# Nanobody design against N-acetylglucosaminylphosphatidylinositol deacetylase

Target, a eukaryotic N-acetylglucosaminylphosphatidylinositol deacetylase: MNNFMVESIALLVVGVGYGVIHYYLNAKKNNVTNLFKEENICIVVAHPDDEVMFFLPTLKLLFNNKDKTEIFILSLSNGNYYGIGKIREKEFIKVWSYLGGHPDNYKIMDDPNLQDGWDSWNEQYISKVISKFCSKRNIKKVLTFDDYGVSGHPNHISVYKGAQILAKSKTIQLFSLCSTNLIQKYLGILSLPFIFHKRYHHIYVKTVCVCVCTCLSLYVP

Starting nanobody, numbered sequentially along the chain: QVQLVESGGGLVQPGGSLRLSCAASGFSVSIYPMGWFRQDPGKEREFVAALNGVVDITAYADSVKGRFTISRDNAKNTLYLQMNNPKPEDTAVYYCARLRQWNYDPTENQVDYWGQGTQVTVSS

Backbone model:
Amino acid sequence: MNNFMVESIALLVVGVGYGVIHYYLNAKKNNVTNLFKEENICIVVAHPDDEVMFFLPTLKLLFNNKDKTEIFILSLSNGNYYGIGKIREKEFIKVWSYLGGHPDNYKIMDDPNLQDGWDSWNEQYISKVISKFCSKRNIKKVLTFDDYGVSGHPNHISVYKGAQILAKSKTIQLFSLCSTNLIQKYLGILSLPFIFHKRYHHIYVKTVCVCVCTCLSLYVP
Amino acid sequence: QVQLVESGGGLVQPGGSLRLSCAASGFSVSIYPMGWFRQDPGKEREFVAALNGVVDITAYADSVKGRFTISRDNAKNTLYLQMNNPKPEDTAVYYCARLRQWNYDPTENQVDYWGQGTQVTVSS
């Protein structure tokens, strides 16, 4: 087999692999709007600005839905690590309003047990906070960070772990951001069986405004 | 108790102007997204204009863009619709509305409170 044939076969394999990944991701892209269309959802974040830094493409997609489904957001802290928590609360409200969020559907906490910082938060306490917020509002679907906290931040990881407690007890359905990881990036289509075997369903989300593809994972107890 | 009361409707000549007012009570117009809808007899209410409560942005239906202006007075807790250069096609009952969420093209399904409506008639 000459060098031209070997190079041509290699390009074909890469092209087919890319095409299969693209097809698979596109087949999943419509799930976000349909998945939440008839039920309310709560996005749980740790600090003001998390909604923009990590959830903006998903939020824009959710708010483009014109049915009666309501979108809620709960920030477990006001981000007061540098003493500017009140400023960050005001900025959050402007961003929330700009995105189309209802004025009654956000809550920013200032709780001594959940202060912005580099320490882990009590996961059982977070579970209770999330449960109380959701039960009061008839919310059964929660979206938050992945198990790495997307950025590795201890507060973000604690939020995921607290929400996971509720998902294990089947109090809520937990969805997490699918952070880009090195395994998924380098393996492409070959990583899909590994991802599904880990009790997660990845939902491909494409946003028009950022041209960034995101995916969501459904936690399966 | 949320209440919306429209006023300022009536007869207007083509090319003239008319200003609709909506006095709100039970909530602040500086916080909640609001808008104007209109309705011909036997039809669904259609979007005219919207204003975001917290952020200073507005949206208009294509049929009124450049002719109508939505505004508010936070001290009076009142929403306005300035109708310049009205056309006979603008004849309708106009409704003030509080929106459940901000949208650049809201539908009546996104309204949580309606006013009683005020008739605007553009003579032909």

All structures and effects described here were predicted by a model, not measured, and real binding may differ.

Step 1. Ile31 to Val and Tyr32 to Leu in CDR1, with Trp102 to Phe in CDR3, lowered predicted affinity relative to the starting design, the initial template. Ile31 and Tyr32 had rested against target Pro103, with Tyr32 also touching target His102 and hydrogen-bonding to Asp104. Trp102 had made a backbone hydrogen bond with target Gly100. The variant could not be placed reliably. Leucine cannot replace tyrosine's hydrogen bond, but no single change could be blamed.

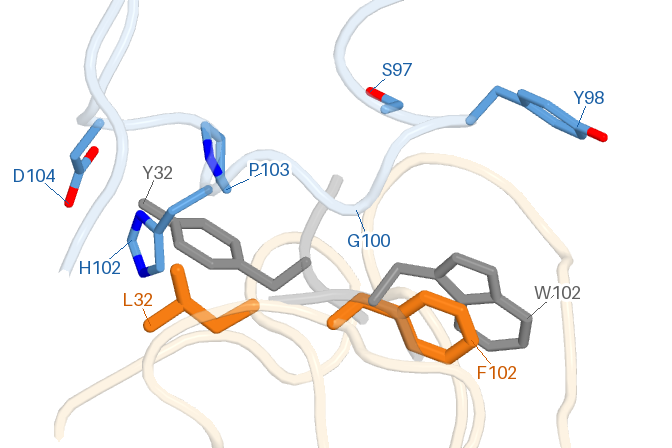
Tyr32 to Leu and Trp102 to Phe near target Gly100 and His102 to Asp104, with old side chains gray, new ones orange and target residues blue. These views use one predicted model apiece and draw its polar contacts as dashes; a bond that most other predictions lack is treated as absent in the text.

Step 2. Pro33 to Thr in CDR1 and Arg98 to His in CDR3 were disfavored by the calculation. Pro33 had lain against target Pro103, while Arg98 only grazed target His102. No dependable binding mode emerged. Losing proline's rigidity may have loosened CDR1, although the histidine could also have been responsible.

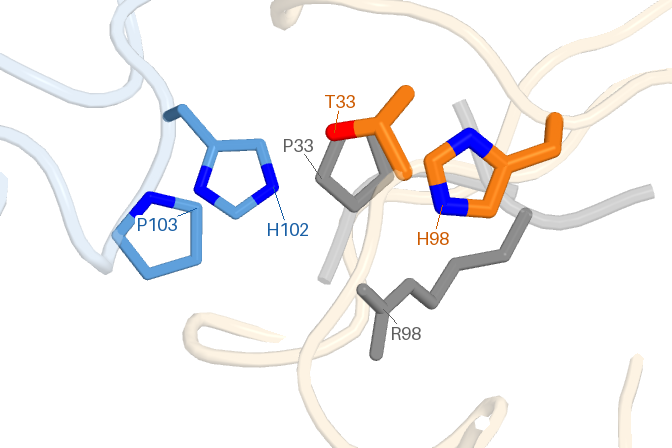
Arg98 to His and Pro33 to Thr beside target His102 and Pro103.

Step 3. With Asn52 to Phe in CDR2 and Arg100 to His in CDR3, predicted affinity decreased. Asn52 had hydrogen-bonded to target Ser97, and Arg100 had touched target Glu70 and His102. The variant's position was uncertain. Phenylalanine brings bulk without a polar group, and the shorter, mostly neutral histidine is probably a poorer partner for glutamate.

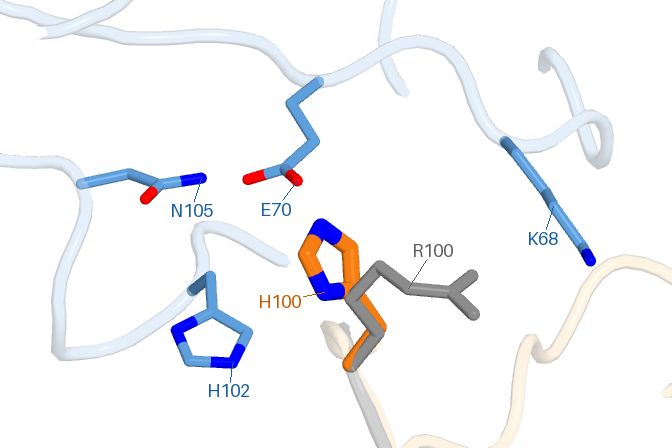
Arg100 to His, overlaid on the earlier pose, near target Glu70 and His102.

Step 4. Gln101 to Arg and Asp105 to Glu, both in CDR3, were expected to enhance affinity. Arg101 kept glutamine's hydrogen bond to the backbone of target Phe63 and also lay against target Phe63 and Gly100. Glu105 gave up aspartate's salt bridge and hydrogen bond with target Lys66. Binder Tyr32, Pro33 and Trp102 lost contacts too, so arginine's longer reach was the likelier source of the gain. This variant became the template.

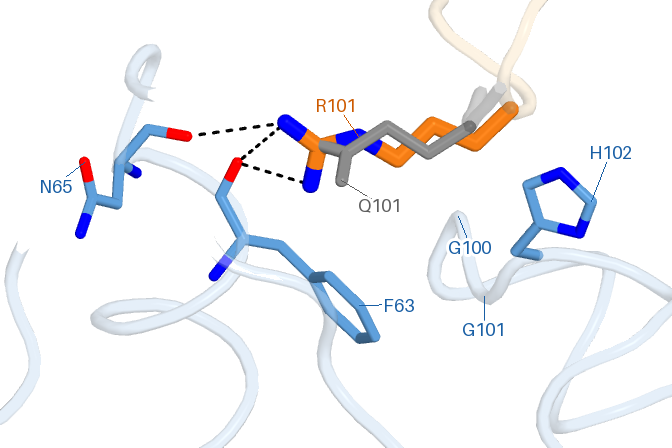
Gln101 to Arg among target Phe63, Asn65 and Gly100.

Step 5. The modelled interface improved with Ile31 to Pro in CDR1 and Trp102 to Phe and Tyr104 to Glu in CDR3. The nanobody shifted, and Pro31 settled against target Pro103, which isoleucine had only brushed in the template. Phe102 fitted against target Gly100 and restored the backbone hydrogen bond, while Glu104 lost tyrosine's faint contact with target Tyr98. CDR2 traded contacts at target Ile93, Lys94 and Ser97 for others at Tyr98. All three changes were carried forward. Phe102 had also appeared in step 1, so its effect may depend on the accompanying changes.

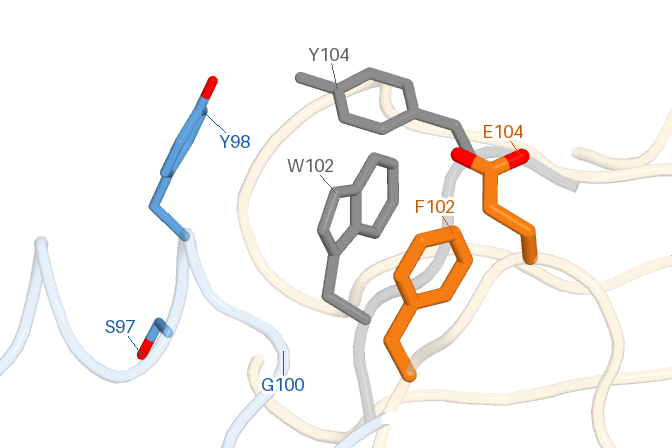
Trp102 to Phe and Tyr104 to Glu near target Ser97, Tyr98 and Gly100.

Step 6. Tyr32 to Lys in CDR1 and Arg100 to Tyr in CDR3 made predicted affinity much lower. In the template, Tyr32 covered target His102 and Pro103 and hydrogen-bonded to Asp104, while Arg100 formed a salt bridge with target Glu70. The model found no convincing complex. Removing the ring from one site and the charge from the other plausibly spoiled both matches.

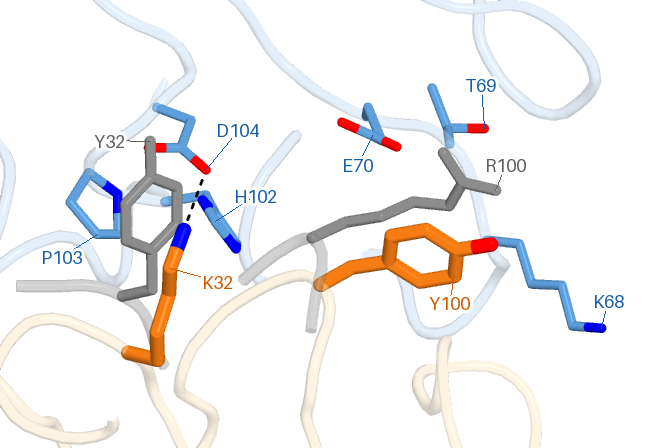
Arg100 to Tyr and Tyr32 to Lys near target Glu70, His102, Pro103 and Asp104.

Step 7. Asn52 to Thr and Ile57 to Arg in CDR2 increased predicted affinity. Arg57 kept isoleucine's contact with target Tyr98 and added a hydrogen bond to its backbone. Thr52 gave up asparagine's bonds to the backbone of target Ser97 and Tyr98, but neighboring Gly53 now bonded to Ser97, perhaps because threonine let the loop settle differently. Binder Asn109 and Gln110 gained bonds to the backbone of target Lys66, while Tyr32 lost its bond to target Asp104. The template took on both changes.

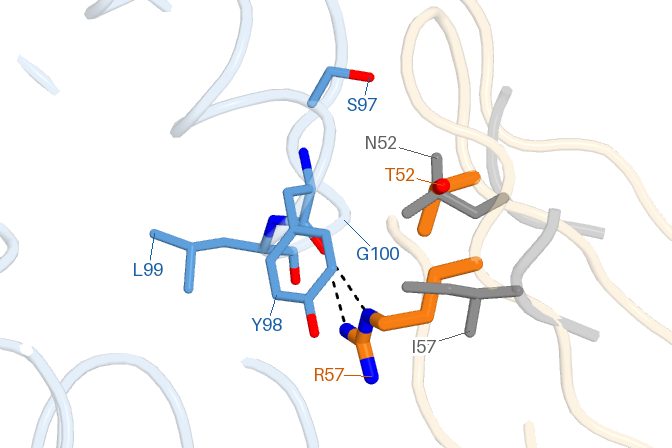
Asn52 to Thr and Ile57 to Arg alongside target Ser97 to Gly100.

Step 8. Pro31 to Leu in CDR1 and Thr52 to Asn in CDR2 were strongly disfavored by the calculation. Leucine scarcely reached target Pro103, where proline had sat closely. Asn52 regained a hydrogen bond to the backbone of target Ser97, but binder Gly53 lost its own bond to that serine. Tyr32 recovered its bond to target Asp104, so the restored hydrogen bonds were apparently not enough to offset the losses.

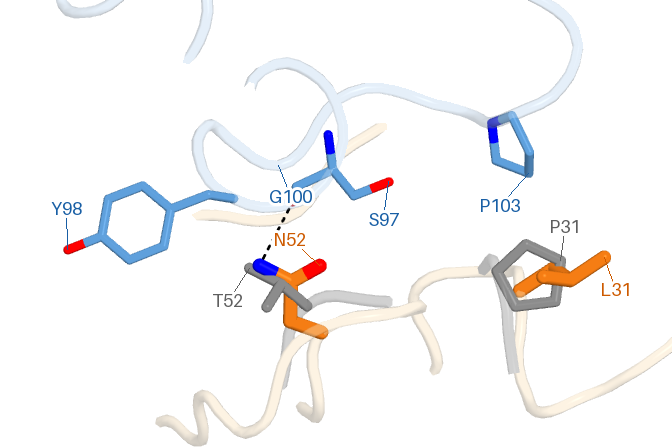
Thr52 to Asn and Pro31 to Leu near target Ser97, Tyr98 and Pro103.

Step 9. Predicted affinity was lower after Phe102 to Ala and Asn103 to Ser in CDR3. Ala102 kept the backbone hydrogen bond with target Gly100 but lost the ring's close contact, although binder Thr52 now met that glycine. Ser103 lacked asparagine's bond to the backbone of target Phe63. Both replacements may simply have been too short.

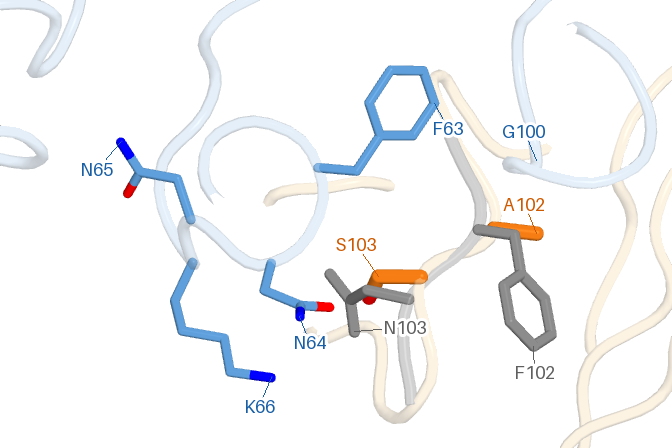
Asn103 to Ser and Phe102 to Ala near target Phe63, Asn64 and Gly100.

Step 10. Val55 to Phe in CDR2 and Leu99 to Ser in CDR3 were expected to reduce affinity sharply. Val55 had rested on target Tyr98, whereas Leu99 hardly met target His102. The variant had no trustworthy placement. Phenylalanine may have crowded the target helix, or serine may have removed hydrophobic support from CDR3.

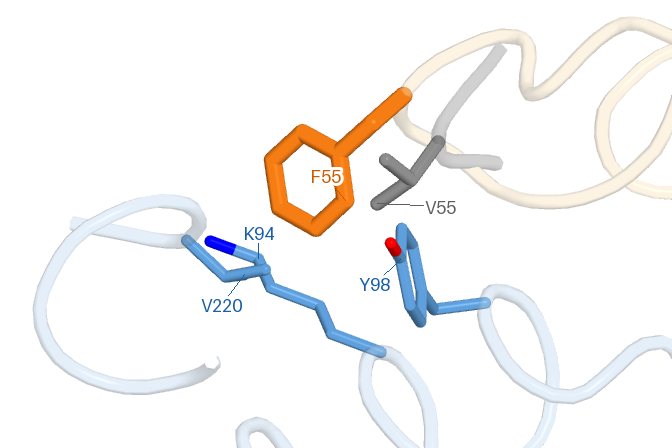
Val55 to Phe, overlaid on the earlier pose, near target Lys94, Tyr98 and Val220.

Step 11. The modelled interface deteriorated greatly with Arg101 to Gln, Phe102 to Met and Asn103 to Met in CDR3. In this template, Arg101 hydrogen-bonded to the backbone of target Phe63, Asn65, Asp67 and Thr69, formed a salt bridge with Asp67, and lay against Phe63 and Ile71. Glutamine lacks the charge and reach for that network, while the methionines removed the ring at target Gly100 and the amide bonded to Phe63. Any of these losses could explain why the model failed to settle on a complex.

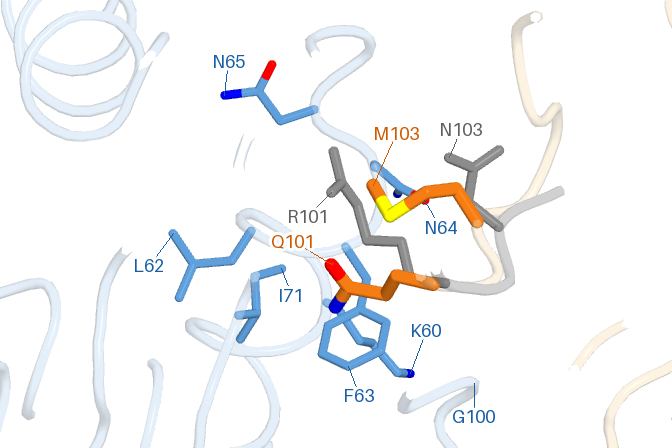
Arg101 to Gln and Asn103 to Met, overlaid on the earlier pose, near target Phe63, Asn65 and Ile71.

Step 12. Arg57 to His in CDR2, with Arg101 to His and Phe102 to Tyr in CDR3, caused a large decrease in predicted affinity. His57 still touched target Tyr98 and His101 still touched target Phe63, but the arginines' hydrogen bonds and the salt bridge to target Asp67 were gone. Binder Arg100 also lost its salt bridge with target Glu70. Tyr102 preserved phenylalanine's contacts with target Gly100, which pointed to the shorter histidines as the likelier cause.

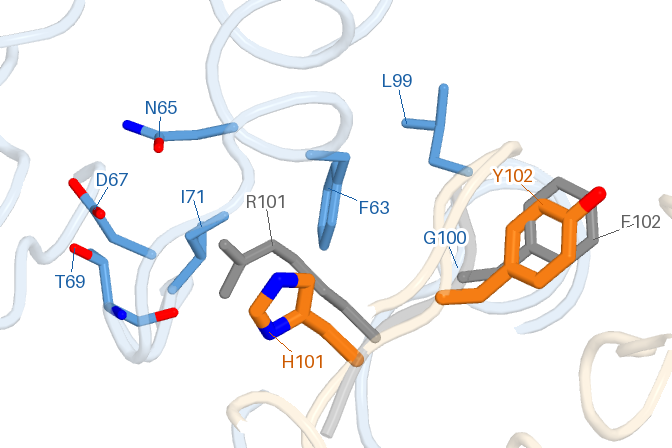
Arg101 to His and Phe102 to Tyr near target Phe63, Asp67 and Gly100.

Step 13. Arg98 to Ser and Phe102 to Leu in CDR3 left predicted affinity far lower. Arg98 had only skimmed target His102, while Phe102 had covered target Gly100. The variant could not be positioned with confidence. Branched leucine may fit glycine less well than a flat ring does, though step 2 had also replaced Arg98, which might help shape the loop.

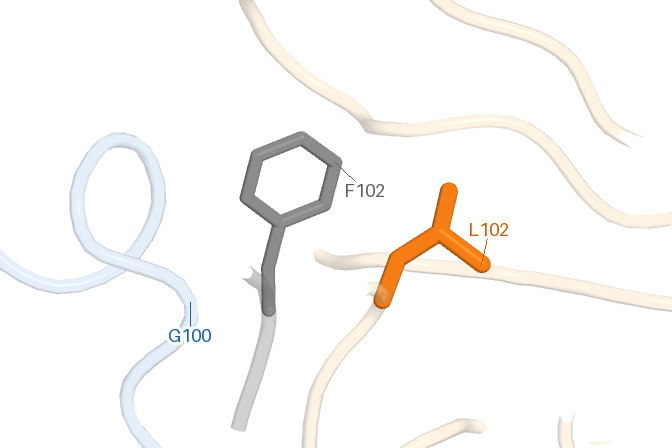
Phe102 to Leu beside target Gly100.

Step 14. The calculation heavily disfavored Arg57 to Trp in CDR2 with Phe102 to His in CDR3. The old residues had contacted and hydrogen-bonded to target Tyr98 and Gly100, respectively, and no reliable arrangement was found for the new ones. Rigid tryptophan may not reach the backbone as arginine did, and histidine offers a smaller, more polar face than phenylalanine.

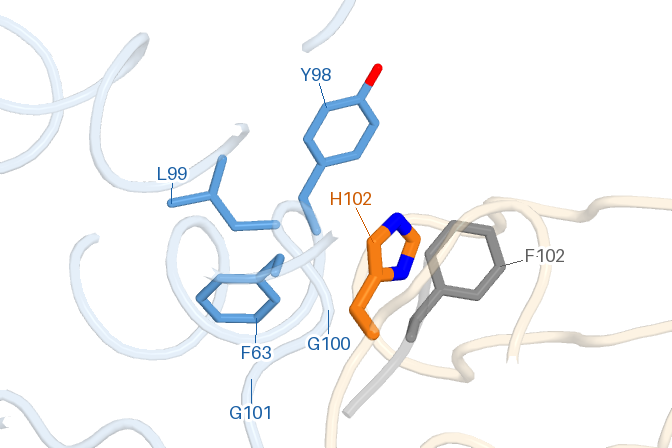
Phe102 to His, overlaid on the earlier pose, near target Phe63, Tyr98 and Gly100.

Step 15. Thr52 to Met in CDR2 and Pro106 to Phe in CDR3 were expected to reduce affinity substantially. Met52 pressed on target Ser97, which threonine had only grazed, and the bond from binder Gly53 to that serine disappeared, as in step 8. Phe106 lost proline's light contact with target Lys66, and binder Glu105 and Asn109 lost their hydrogen bonds to that lysine. Proline may have been holding this stretch of CDR3 in shape.

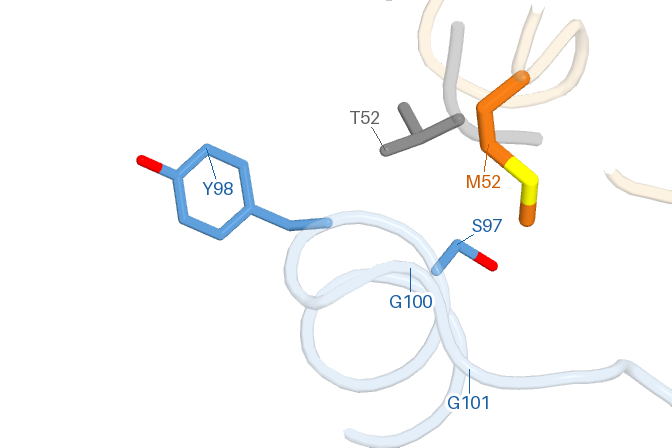
Thr52 to Met near target Ser97, Tyr98 and Gly100.

Step 16. Predicted affinity fell steeply with Leu99 to Asn and Thr107 to Tyr in CDR3. Thr107 had sat against target Lys66 and hydrogen-bonded to its backbone, while Leu99 had made little contact. The binding mode became uncertain. Tyrosine may be too large for threonine's place, or a polar residue at binder position 99 may unsettle the loop, as suspected in step 10.

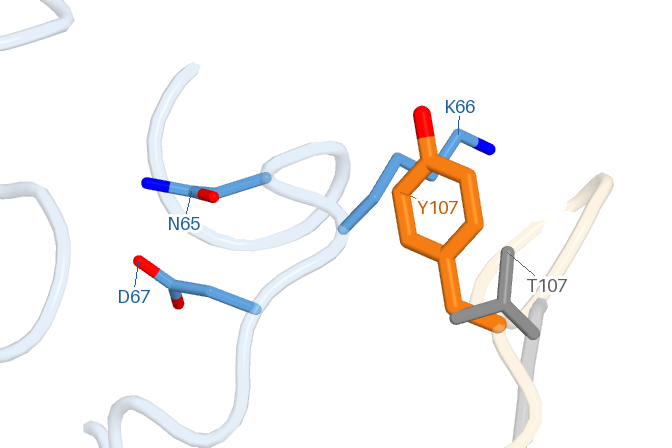
Thr107 to Tyr, overlaid on the earlier pose, beside target Asn65, Lys66 and Asp67.

Step 17. With Gln110 to Lys and Asp112 to Gly in CDR3, the modelled interface deteriorated. Gln110 had hydrogen-bonded to the backbone of target Lys66 and Asp67, whereas Lys110 bonded to that of Asn65. Gly112 lost aspartate's bond to target His102, and binder Glu105 lost its bond to Lys66. A positive charge near target Lys66 may have added to the cost.

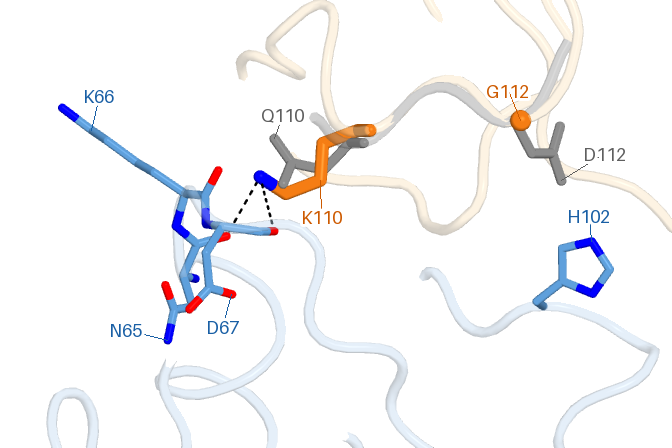
Gln110 to Lys and Asp112 to Gly near target Asn65, Lys66, Asp67 and His102.

The best design was the template from step 7, which combined the changes from steps 4, 5 and 7. Its interface was modelled with confidence, and its predicted affinity was far higher than that of the starting nanobody.

Final sequence: QVQLVESGGGLVQPGGSLRLSCAASGFSVSPYPMGWFRQDPGKEREFVAALTGVVDRTAYADSVKGRFTISRDNAKNTLYLQMNNPKPEDTAVYYCARLRRFNEEPTENQVDYWGQGTQVTVSS

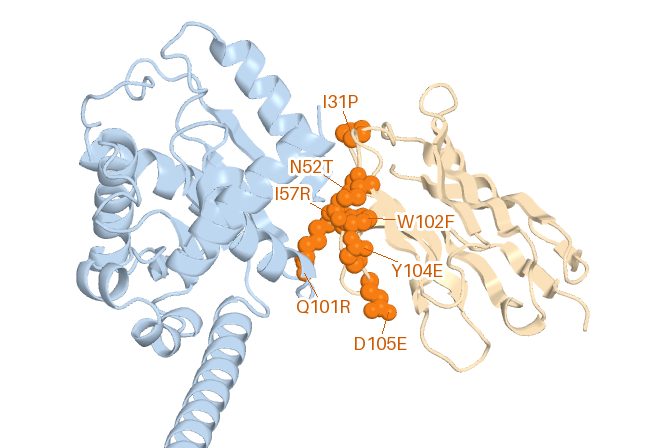
The final complex, with the target pale blue, the nanobody pale orange and side chains that differ from the start as orange spheres.

Because changes always came in groups, preferences at single positions are inferences. At the target's Phe63 to Ile71 stretch, the predictions favor side chains that hydrogen-bond to exposed backbone and pair with acidic residues. Binder Arg101 did both, with target Asp67 as its charged partner, and Arg100 paired with target Glu70. Polar, uncharged Asn103, Thr107, Asn109 and Gln110 supplied further bonds to the backbone of target Phe63, Lys66 and Asp67.

At the helix end around target Ser97 and Tyr98, the predictions favor a compact Thr52 beside Gly53, a small hydrophobic Val55 and a long hydrogen-bond donor in Arg57. In the following target loop, they favor flat or ring-shaped partners, with binder Phe102 against Gly100 and Pro31 and Tyr32 against Pro103, along with Asp112 bonded to target His102.

They weigh against shortening the interface arginines, adding bulk at binder positions 52, 55 or 107, and removing the ring at 102. They also suggest caution with binder Arg98, Leu99 and Pro106, which touched the target very little but may support the shape of CDR3.